Q: What is the target, and where does the binder sit?

A: The target is an archaeal endonuclease, possibly a single domain of it. The binder, a nanobody, starts on a largely hydrophobic patch of helices and neighboring loops. Every structure and outcome here is computed, and none is measured.

Q: These are the sequences, each numbered straight through without an antibody scheme.

Target: MREKRLYKPIIELFNKLGYHKVQKEVPIFENIITGKRVDLVFINGVKKSAVEVKVKDWEKALFQAYLNAYFFDKSYVALPKDIVDKLNLEIFKSYHVGVISVHKRHPEIVLEARGIAW

Starting nanobody: QVQLQESGGGLVQPGGSLRLSCAASGLTFSNYFVSWYRQAPGKERELVATTFPDGSISQYADSVKGRFTISRDNAKNTVSLQMNSLKPEDTAVYYCNLLFPRRGRFSSYWGQGTQVTVSS

Here is the predicted structure of the unmutated complex.
Amino acid sequence: MREKRLYKPIIELFNKLGYHKVQKEVPIFENIITGKRVDLVFINGVKKSAVEVKVKDWEKALFQAYLNAYFFDKSYVALPKDIVDKLNLEIFKSYHVGVISVHKRHPEIVLEARGIAW
Amino acid sequence: QVQLQESGGGLVQPGGSLRLSCAASGLTFSNYFVSWYRQAPGKERELVATTFPDGSISQYADSVKGRFTISRDNAKNTVSLQMNSLKPEDTAVYYCNLLFPRRGRFSSYWGQGTQVTVSS
Repeated sequence: MREKRLYKPIIELFNKLGYHKVQKEVPIFENIITGKRVDLVFINGVKKSAVEVKVKDWEKALFQAYLNAYFFDKSYVALPKDIVDKLNLEIFKSYHVGVISVHKRHPEIVLEARGIAW
Repeated sequence: QVQLQESGGGLVQPGGSLRLSCAASGLTFSNYFVSWYRQAPGKERELVATTFPDGSISQYADSVKGRFTISRDNAKNTVSLQMNSLKPEDTAVYYCNLLFPRRGRFSSYWGQGTQVTVSS
């Protein structure tokens, strides 16, 4: 499975949303979760959004994205449409994680990420 | 004081099974993500499985999917890892980890580890 093939469409989506700077494979969790890297970090001024990209394993994506939500302004998972169509999006909302559905290189935010209230 | 105690490790033949347990005290267990990690000699510690605070969602490393099952009992403050169809590459010290997310940080506790050896 080639999760990195989804990166370009997602980068284009966030560029249109005003996030013109991207960092890939960012090592944020090494002190807490050894060797963990955030797939994509999008930067718009002081605001940072994290995206975890998976092609199958939505449970792992949710875990990773939930942890990201504590370090970034917004946190998303990006998954193929056939996976997203089967998800209970209320679970993702309850963990403050947004959802991006990708169909044939066409990404769509189907659940907007809400930052963790402080 | 927070204490974590792993148990259930040992020597087993390939294809065999083991059940690891981690008992926690000194904290509100149901607030924590609980994970098992493992570390083989000369390798980095790797995440094996995680169970969410209420136990409703679990995630697994690709190398153990379908063979390992994580479960938790919040009434007893325990987490277990059922390991089936064990392979020599599963040989490692297994660690219990409790993780409580907070704004901009995590509170994290580690057990001392339990040795699992899979050898003919």

The start is the first incumbent, the design to beat. One mutant carries F52->Y + S58->F + G104->S + F106->R. F52 rests on target L62, F63 and Y95, and F106 on target F29, I32, L67 and F71, while S58 and G104 only graze the target. What happens?

A: Predicted affinity decreases, and the nanobody docks differently. Y52 moves to target Y66, L67 and Y70, and R106 keeps only target F29. A charge may suit that hydrophobic cluster poorly, though no substitution is isolated.

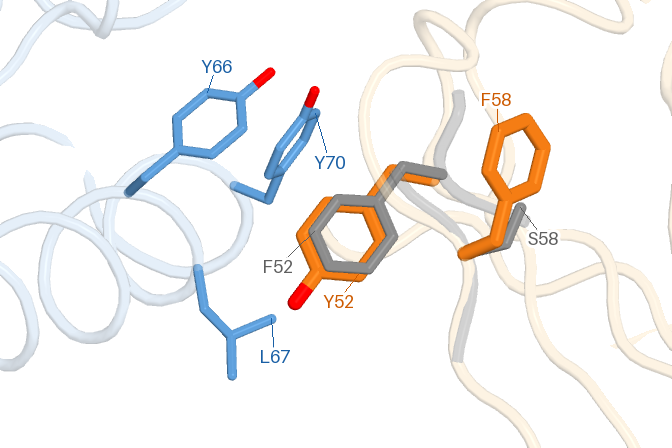
F52->Y and S58->F near target Y66, L67 and Y70, with the old binder overlaid on the new pose (old side chains gray, new orange, target blue). Dashes in these pictures mark polar contacts in a single prediction; the discussion ignores those that don't recur across predictions.

Q: What about S58->A alone? The serine brushes target E59.

A: Predicted affinity is essentially unchanged, so the incumbent stays. Alanine brushes the same residue, suggesting the hydroxyl contributes little.

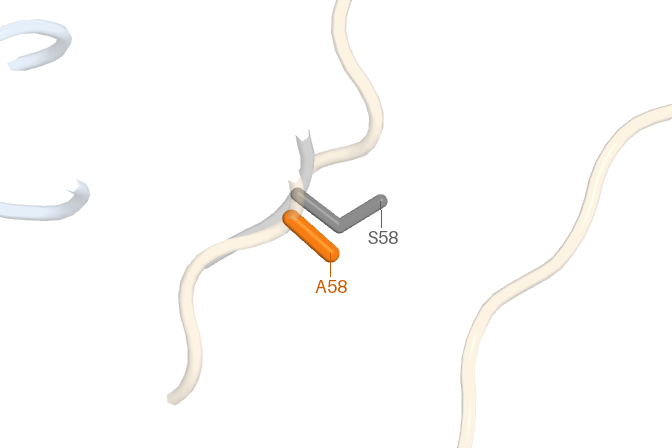
S58->A, with no target residue near enough to draw.

Q: Take I57->F + L99->F + R103->E + F106->W. I57 touches target E59 and I91, L99 target I32 and L67, and F106 its hydrophobic cluster. R103 lies on target W118 and hydrogen-bonds to the target's A117 backbone.

A: Predicted affinity decreases sharply. The pose shifts: F57 gains contacts, but E103 disengages, F99 retains just target L67 and W106 just target F29. Binder D62 also loses its salt bridge to target K60. The larger rings may crowd the interface.

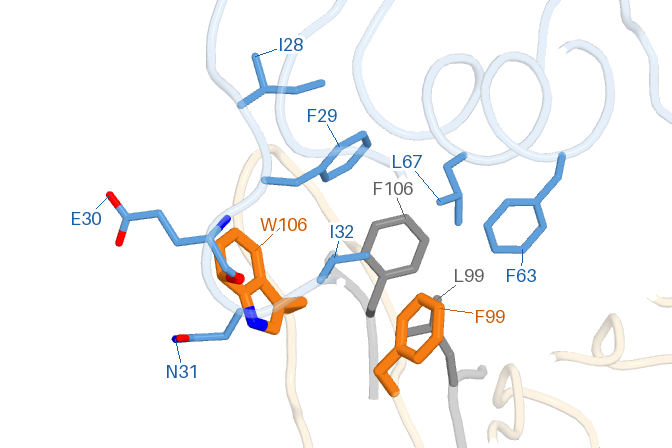
F106->W and L99->F near target F29, I32, F63 and L67.

Q: And P53->N + F106->Q? P53 grazes target Y95, and F106 lies against target F29, I32, L67 and F71.

A: There is a large decrease in predicted affinity, and no reliable docking emerges. Losing the hydrophobic ring could be responsible, as could loosening CDR2 by removing its proline.

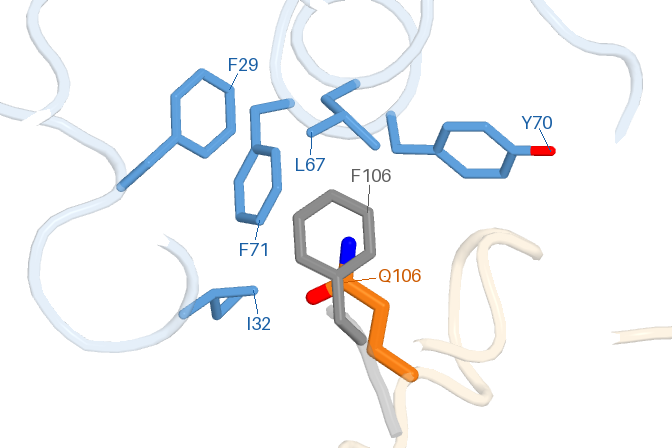
F106->Q overlaid on the earlier pose, beside target F29, I32, L67, Y70 and F71.

Q: How does R102->Y fare? This CDR3 arginine makes glancing contact with target Y70.

A: Predicted affinity increases, and the mutant becomes the incumbent. Y102 has no consistent partner, while binder F106 replaces P101 against target Y66. These contacts leave the gain unexplained.

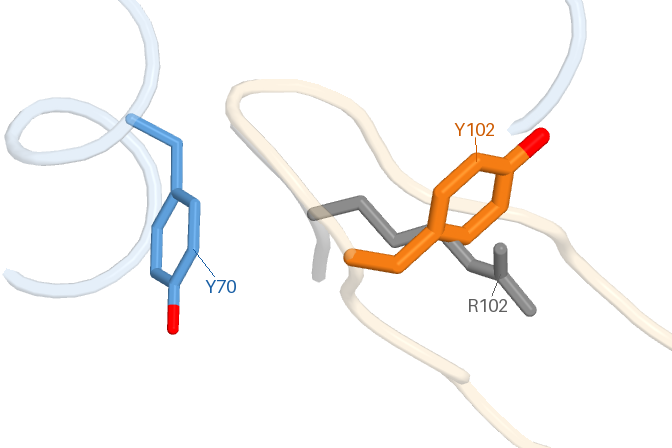
R102->Y near target Y70.

Q: With Y102 in place, consider S35->R + I57->V. S35 skims target F63, and I57 now meets target W58, E59 and I91.

A: Predicted affinity decreases steeply, and the complex cannot be modelled with confidence. A long, charged arginine may not fit where serine does, but the shorter valine could also contribute.

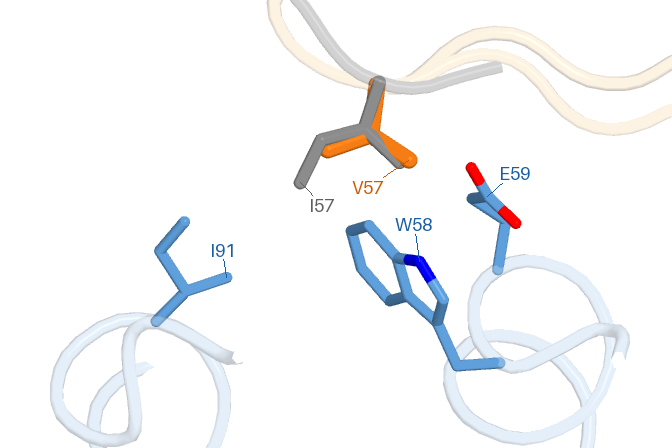
I57->V overlaid on the earlier pose, near target W58, E59 and I91.

Q: What does P101->I do? The CDR3 proline sits against target Y70.

A: It brings a large decrease in predicted affinity and leaves the docking uncertain. Proline restricts the backbone, which may help shape the loop for this particular pose.

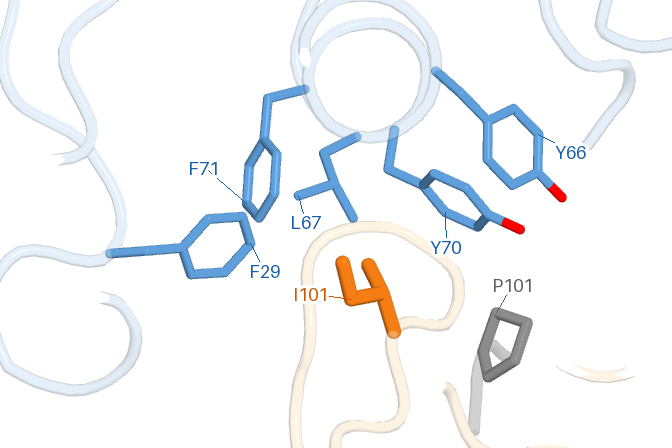
P101->I among target F29, Y66, L67, Y70 and F71.

Q: And I57->L, at the CDR2 residue touching target W58, E59 and I91?

A: Predicted affinity decreases. Leucine holds only target W58. It matches isoleucine in size but branches farther out, which seems to fit less well in this arrangement.

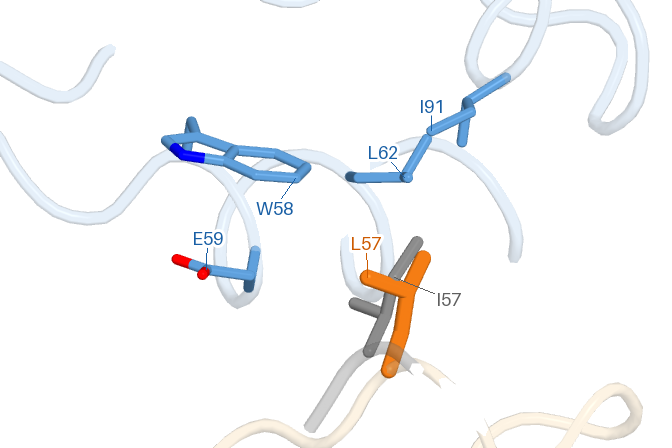
I57->L near target W58, E59, L62 and I91.

Q: Now F52->T + S56->I + I57->L + P101->I. F52 covers target L62, F63 and Y95, and S56 has no regular partner. I57 touches target W58, E59 and I91, and P101 target Y70.

A: Predicted affinity increases, and all four substitutions pass into the new incumbent. The pose shifts. T52 contacts target F63 and Y66 and hydrogen-bonds to target Y95, while L57 takes over the former partners of F52. I101 meets target Y70 and F71, and I56 touches only lightly. Shrinking residue 52 plausibly makes room for L57. No substitution can claim the credit, but two that are unfavorable alone belong to a favorable combination.

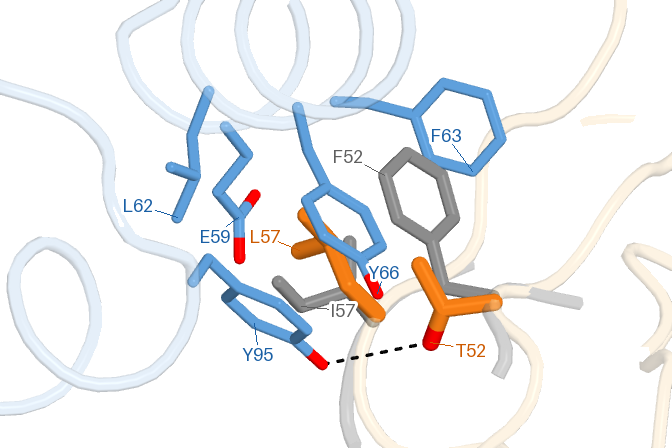
F52->T and I57->L near target L62, F63, Y66 and Y95, with the old binder overlaid on the new pose.

Q: From there, take T52->L + L57->F + I101->P + Y102->R. T52, L57 and I101 have the contacts just described, and Y102 now leans on target W118.

A: This time predicted affinity decreases. L52 keeps its neighbors but cannot hydrogen-bond to target Y95, R102 leaves target W118, and binder G104 loses a backbone hydrogen bond with target Y70. Those losses may outweigh the wider contacts of F57 and P101 and a new salt bridge from binder R103 to target D73.

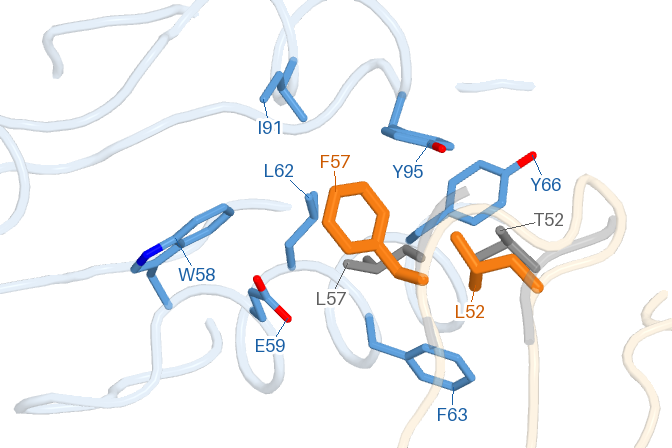
L57->F and T52->L near target W58, L62, F63, Y66 and Y95.

Q: What of F33->Y + S35->R + Y102->F + G104->I? F33 in CDR1 nestles among target I33, F63, Y66, L67 and Y70, and S35 grazes target I33. Y102 contacts target W118, and G104 has its backbone bond with target Y70.

A: Predicted affinity decreases greatly, with no trustworthy placement of the nanobody. Burying a hydroxyl or a charge could be costly, as could losing glycine's flexibility. Both mutants containing R35 behave this way, though neither isolates it.

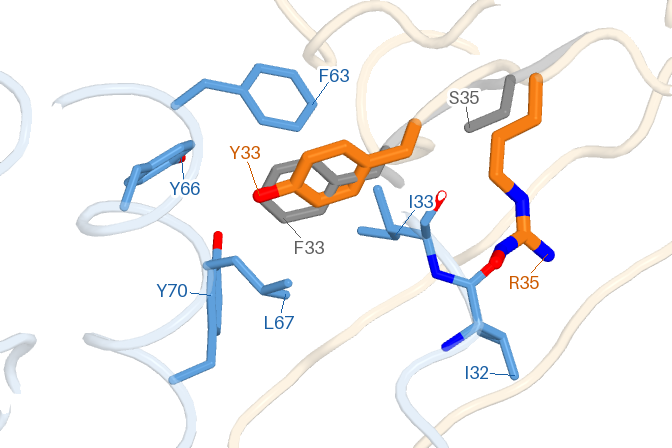
F33->Y and S35->R near target I32, I33, F63, Y66, L67 and Y70.

Q: And F106->A? In the incumbent, this ring makes only light contact with target I32.

A: Predicted affinity holds about level, and the incumbent is retained. Alanine touches target F29. The phenylalanine apparently contributes little in the shifted pose.

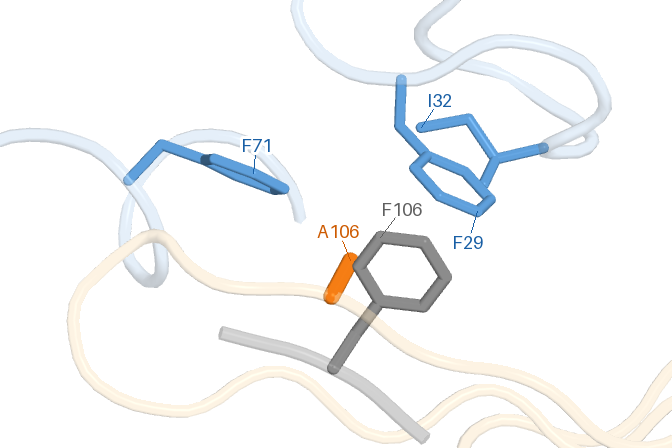
F106->A near target F29, I32 and F71.

Q: What follows from R103->G, where the arginine lies along target W118?

A: A decrease in predicted affinity. Glycine scarcely reaches the tryptophan. Arginine's long chain and flat, charged tip suit an aromatic face, so lost packing is a likely cause, perhaps along with a floppier loop.

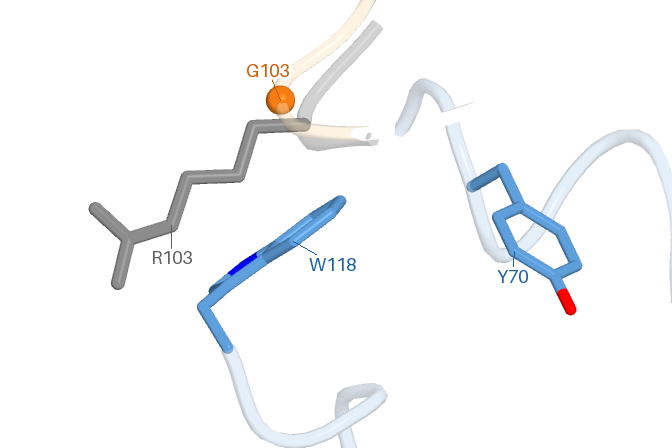
R103->G near target Y70 and W118.

Q: How about D54->S? This CDR2 aspartate touches target Y95 and hydrogen-bonds to it.

A: Predicted affinity decreases substantially. Serine makes no lasting contact, and binder I56 settling against target Y95 does not compensate. A carboxylate is a good acceptor for a tyrosine hydroxyl, and serine is probably too short to stand in.

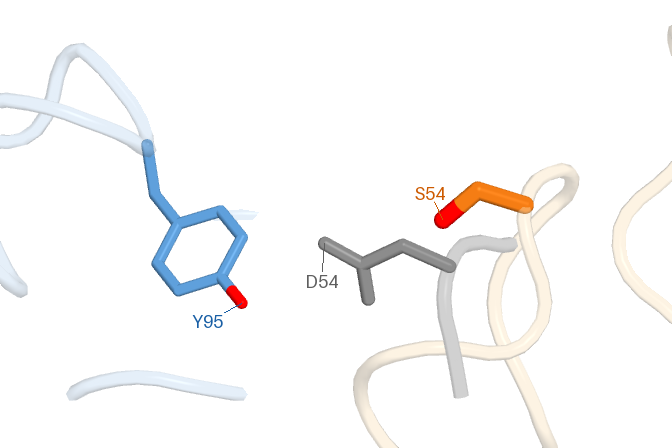
D54->S beside target Y95.

Q: And Y102->L, at the tyrosine resting on target W118?

A: Predicted affinity decreases. Leucine still touches target W118, and binder Y37 and R103 even gain hydrogen bonds to the target backbone, so the contacts offer no clear explanation. A flat ring may simply match tryptophan better.

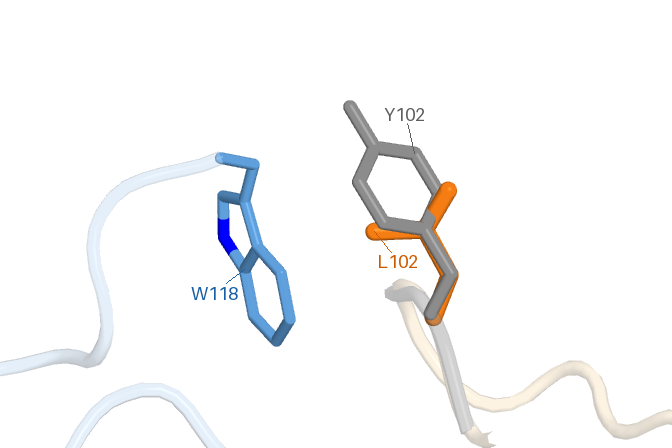
Y102->L beside target W118.

Q: Consider S58->T + F106->Y. S58 has no stable contact, and F106 just brushes target I32.

A: Predicted affinity increases, making this the incumbent. Y106 fits against target F29, I32 and F71 and hydrogen-bonds to the backbone of target E30, while T58 merely grazes target F63. Tyrosine offers both a ring for the hydrophobic patch and a hydroxyl for the loop. That is a plausible reason, although the two substitutions are not separated.

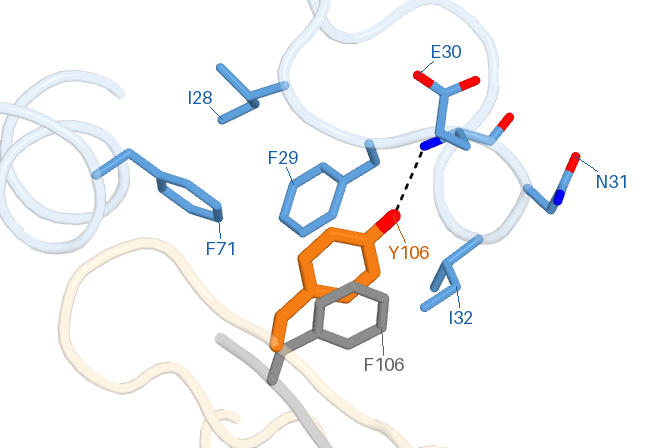
F106->Y near target F29, E30, I32 and F71.

Q: What happens with I101->T? The isoleucine now contacts target L67, Y70 and F71.

A: The decrease in predicted affinity is large. Threonine loses target L67, and binder Y106 loses both target F71 and its bond to target E30. A smaller, polar side chain probably fills this hydrophobic spot poorly and unsettles its neighbors.

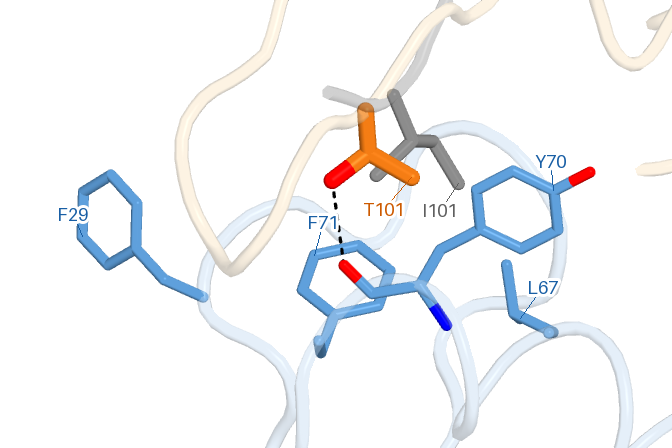
I101->T among target F29, L67, Y70 and F71.

Q: And T50->R + L99->Y + I101->L + Y106->F? T50 touches target F63, L99 target F29, and I101 target L67, Y70 and F71. Y106 lies on target F29, I32 and F71 and bonds to the target's E30 backbone.

A: Predicted affinity decreases sharply, so the incumbent stands. R50 gains a hydrogen bond to the backbone of target I33, but Y99 leaves target F29, L101 loses target L67, and F106 loses target I32, F71 and the E30 bond. Disrupted CDR3 packing is a likely cause, with the blame undivided.

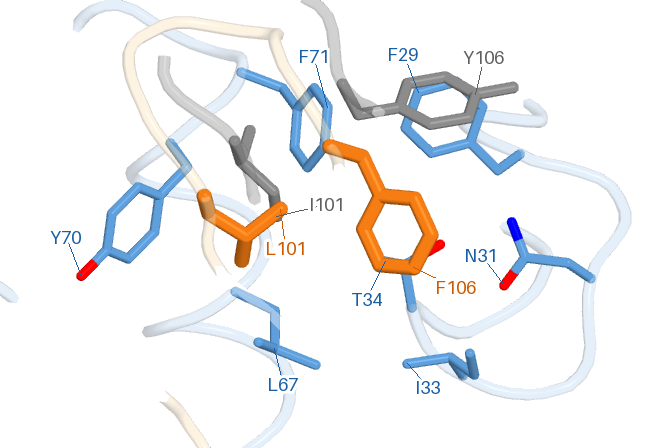
I101->L and Y106->F near target F29, I33, L67, Y70 and F71.

Q: Which design is best overall?

A: The one carrying F52->T + S56->I + I57->L + S58->T + P101->I + R102->Y + F106->Y. Its predicted affinity is far above the start's, and its interface is modelled with confidence.

Final nanobody: QVQLQESGGGLVQPGGSLRLSCAASGLTFSNYFVSWYRQAPGKERELVATTTPDGILTQYADSVKGRFTISRDNAKNTVSLQMNSLKPEDTAVYYCNLLFIYRGRYSSYWGQGTQVTVSS

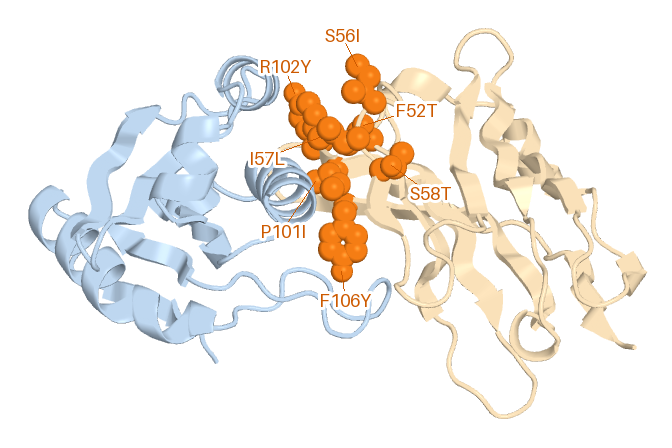
The final complex, with the target pale blue, the binder pale orange and the side chains that differ from the start as orange spheres.

Q: What does this target want from a binder?

A: The predictions favor hydrophobic cover for target L62, F63, Y66, L67, Y70 and F71, supplied by binder F33, L57 and I101, with compact threonines at binder positions 50 and 52. Around that core, they favor specific hydrogen bonds: binder D54 to target Y95, the backbone of binder G104 to target Y70, and binder Y106 to the target's E30 backbone, with its ring joining binder L99 on target F29. Target W118 is best served by binder Y102 and R103.

They disfavor shortening binder D54 or R103, leucine at 102 and threonine at 101. Arginine at 35 or 50 and larger rings at 99 are suspect, but appear only in combinations. Fit also depends on context: L57 and I101 each decrease predicted affinity alone, yet are favored together with T52 and I56.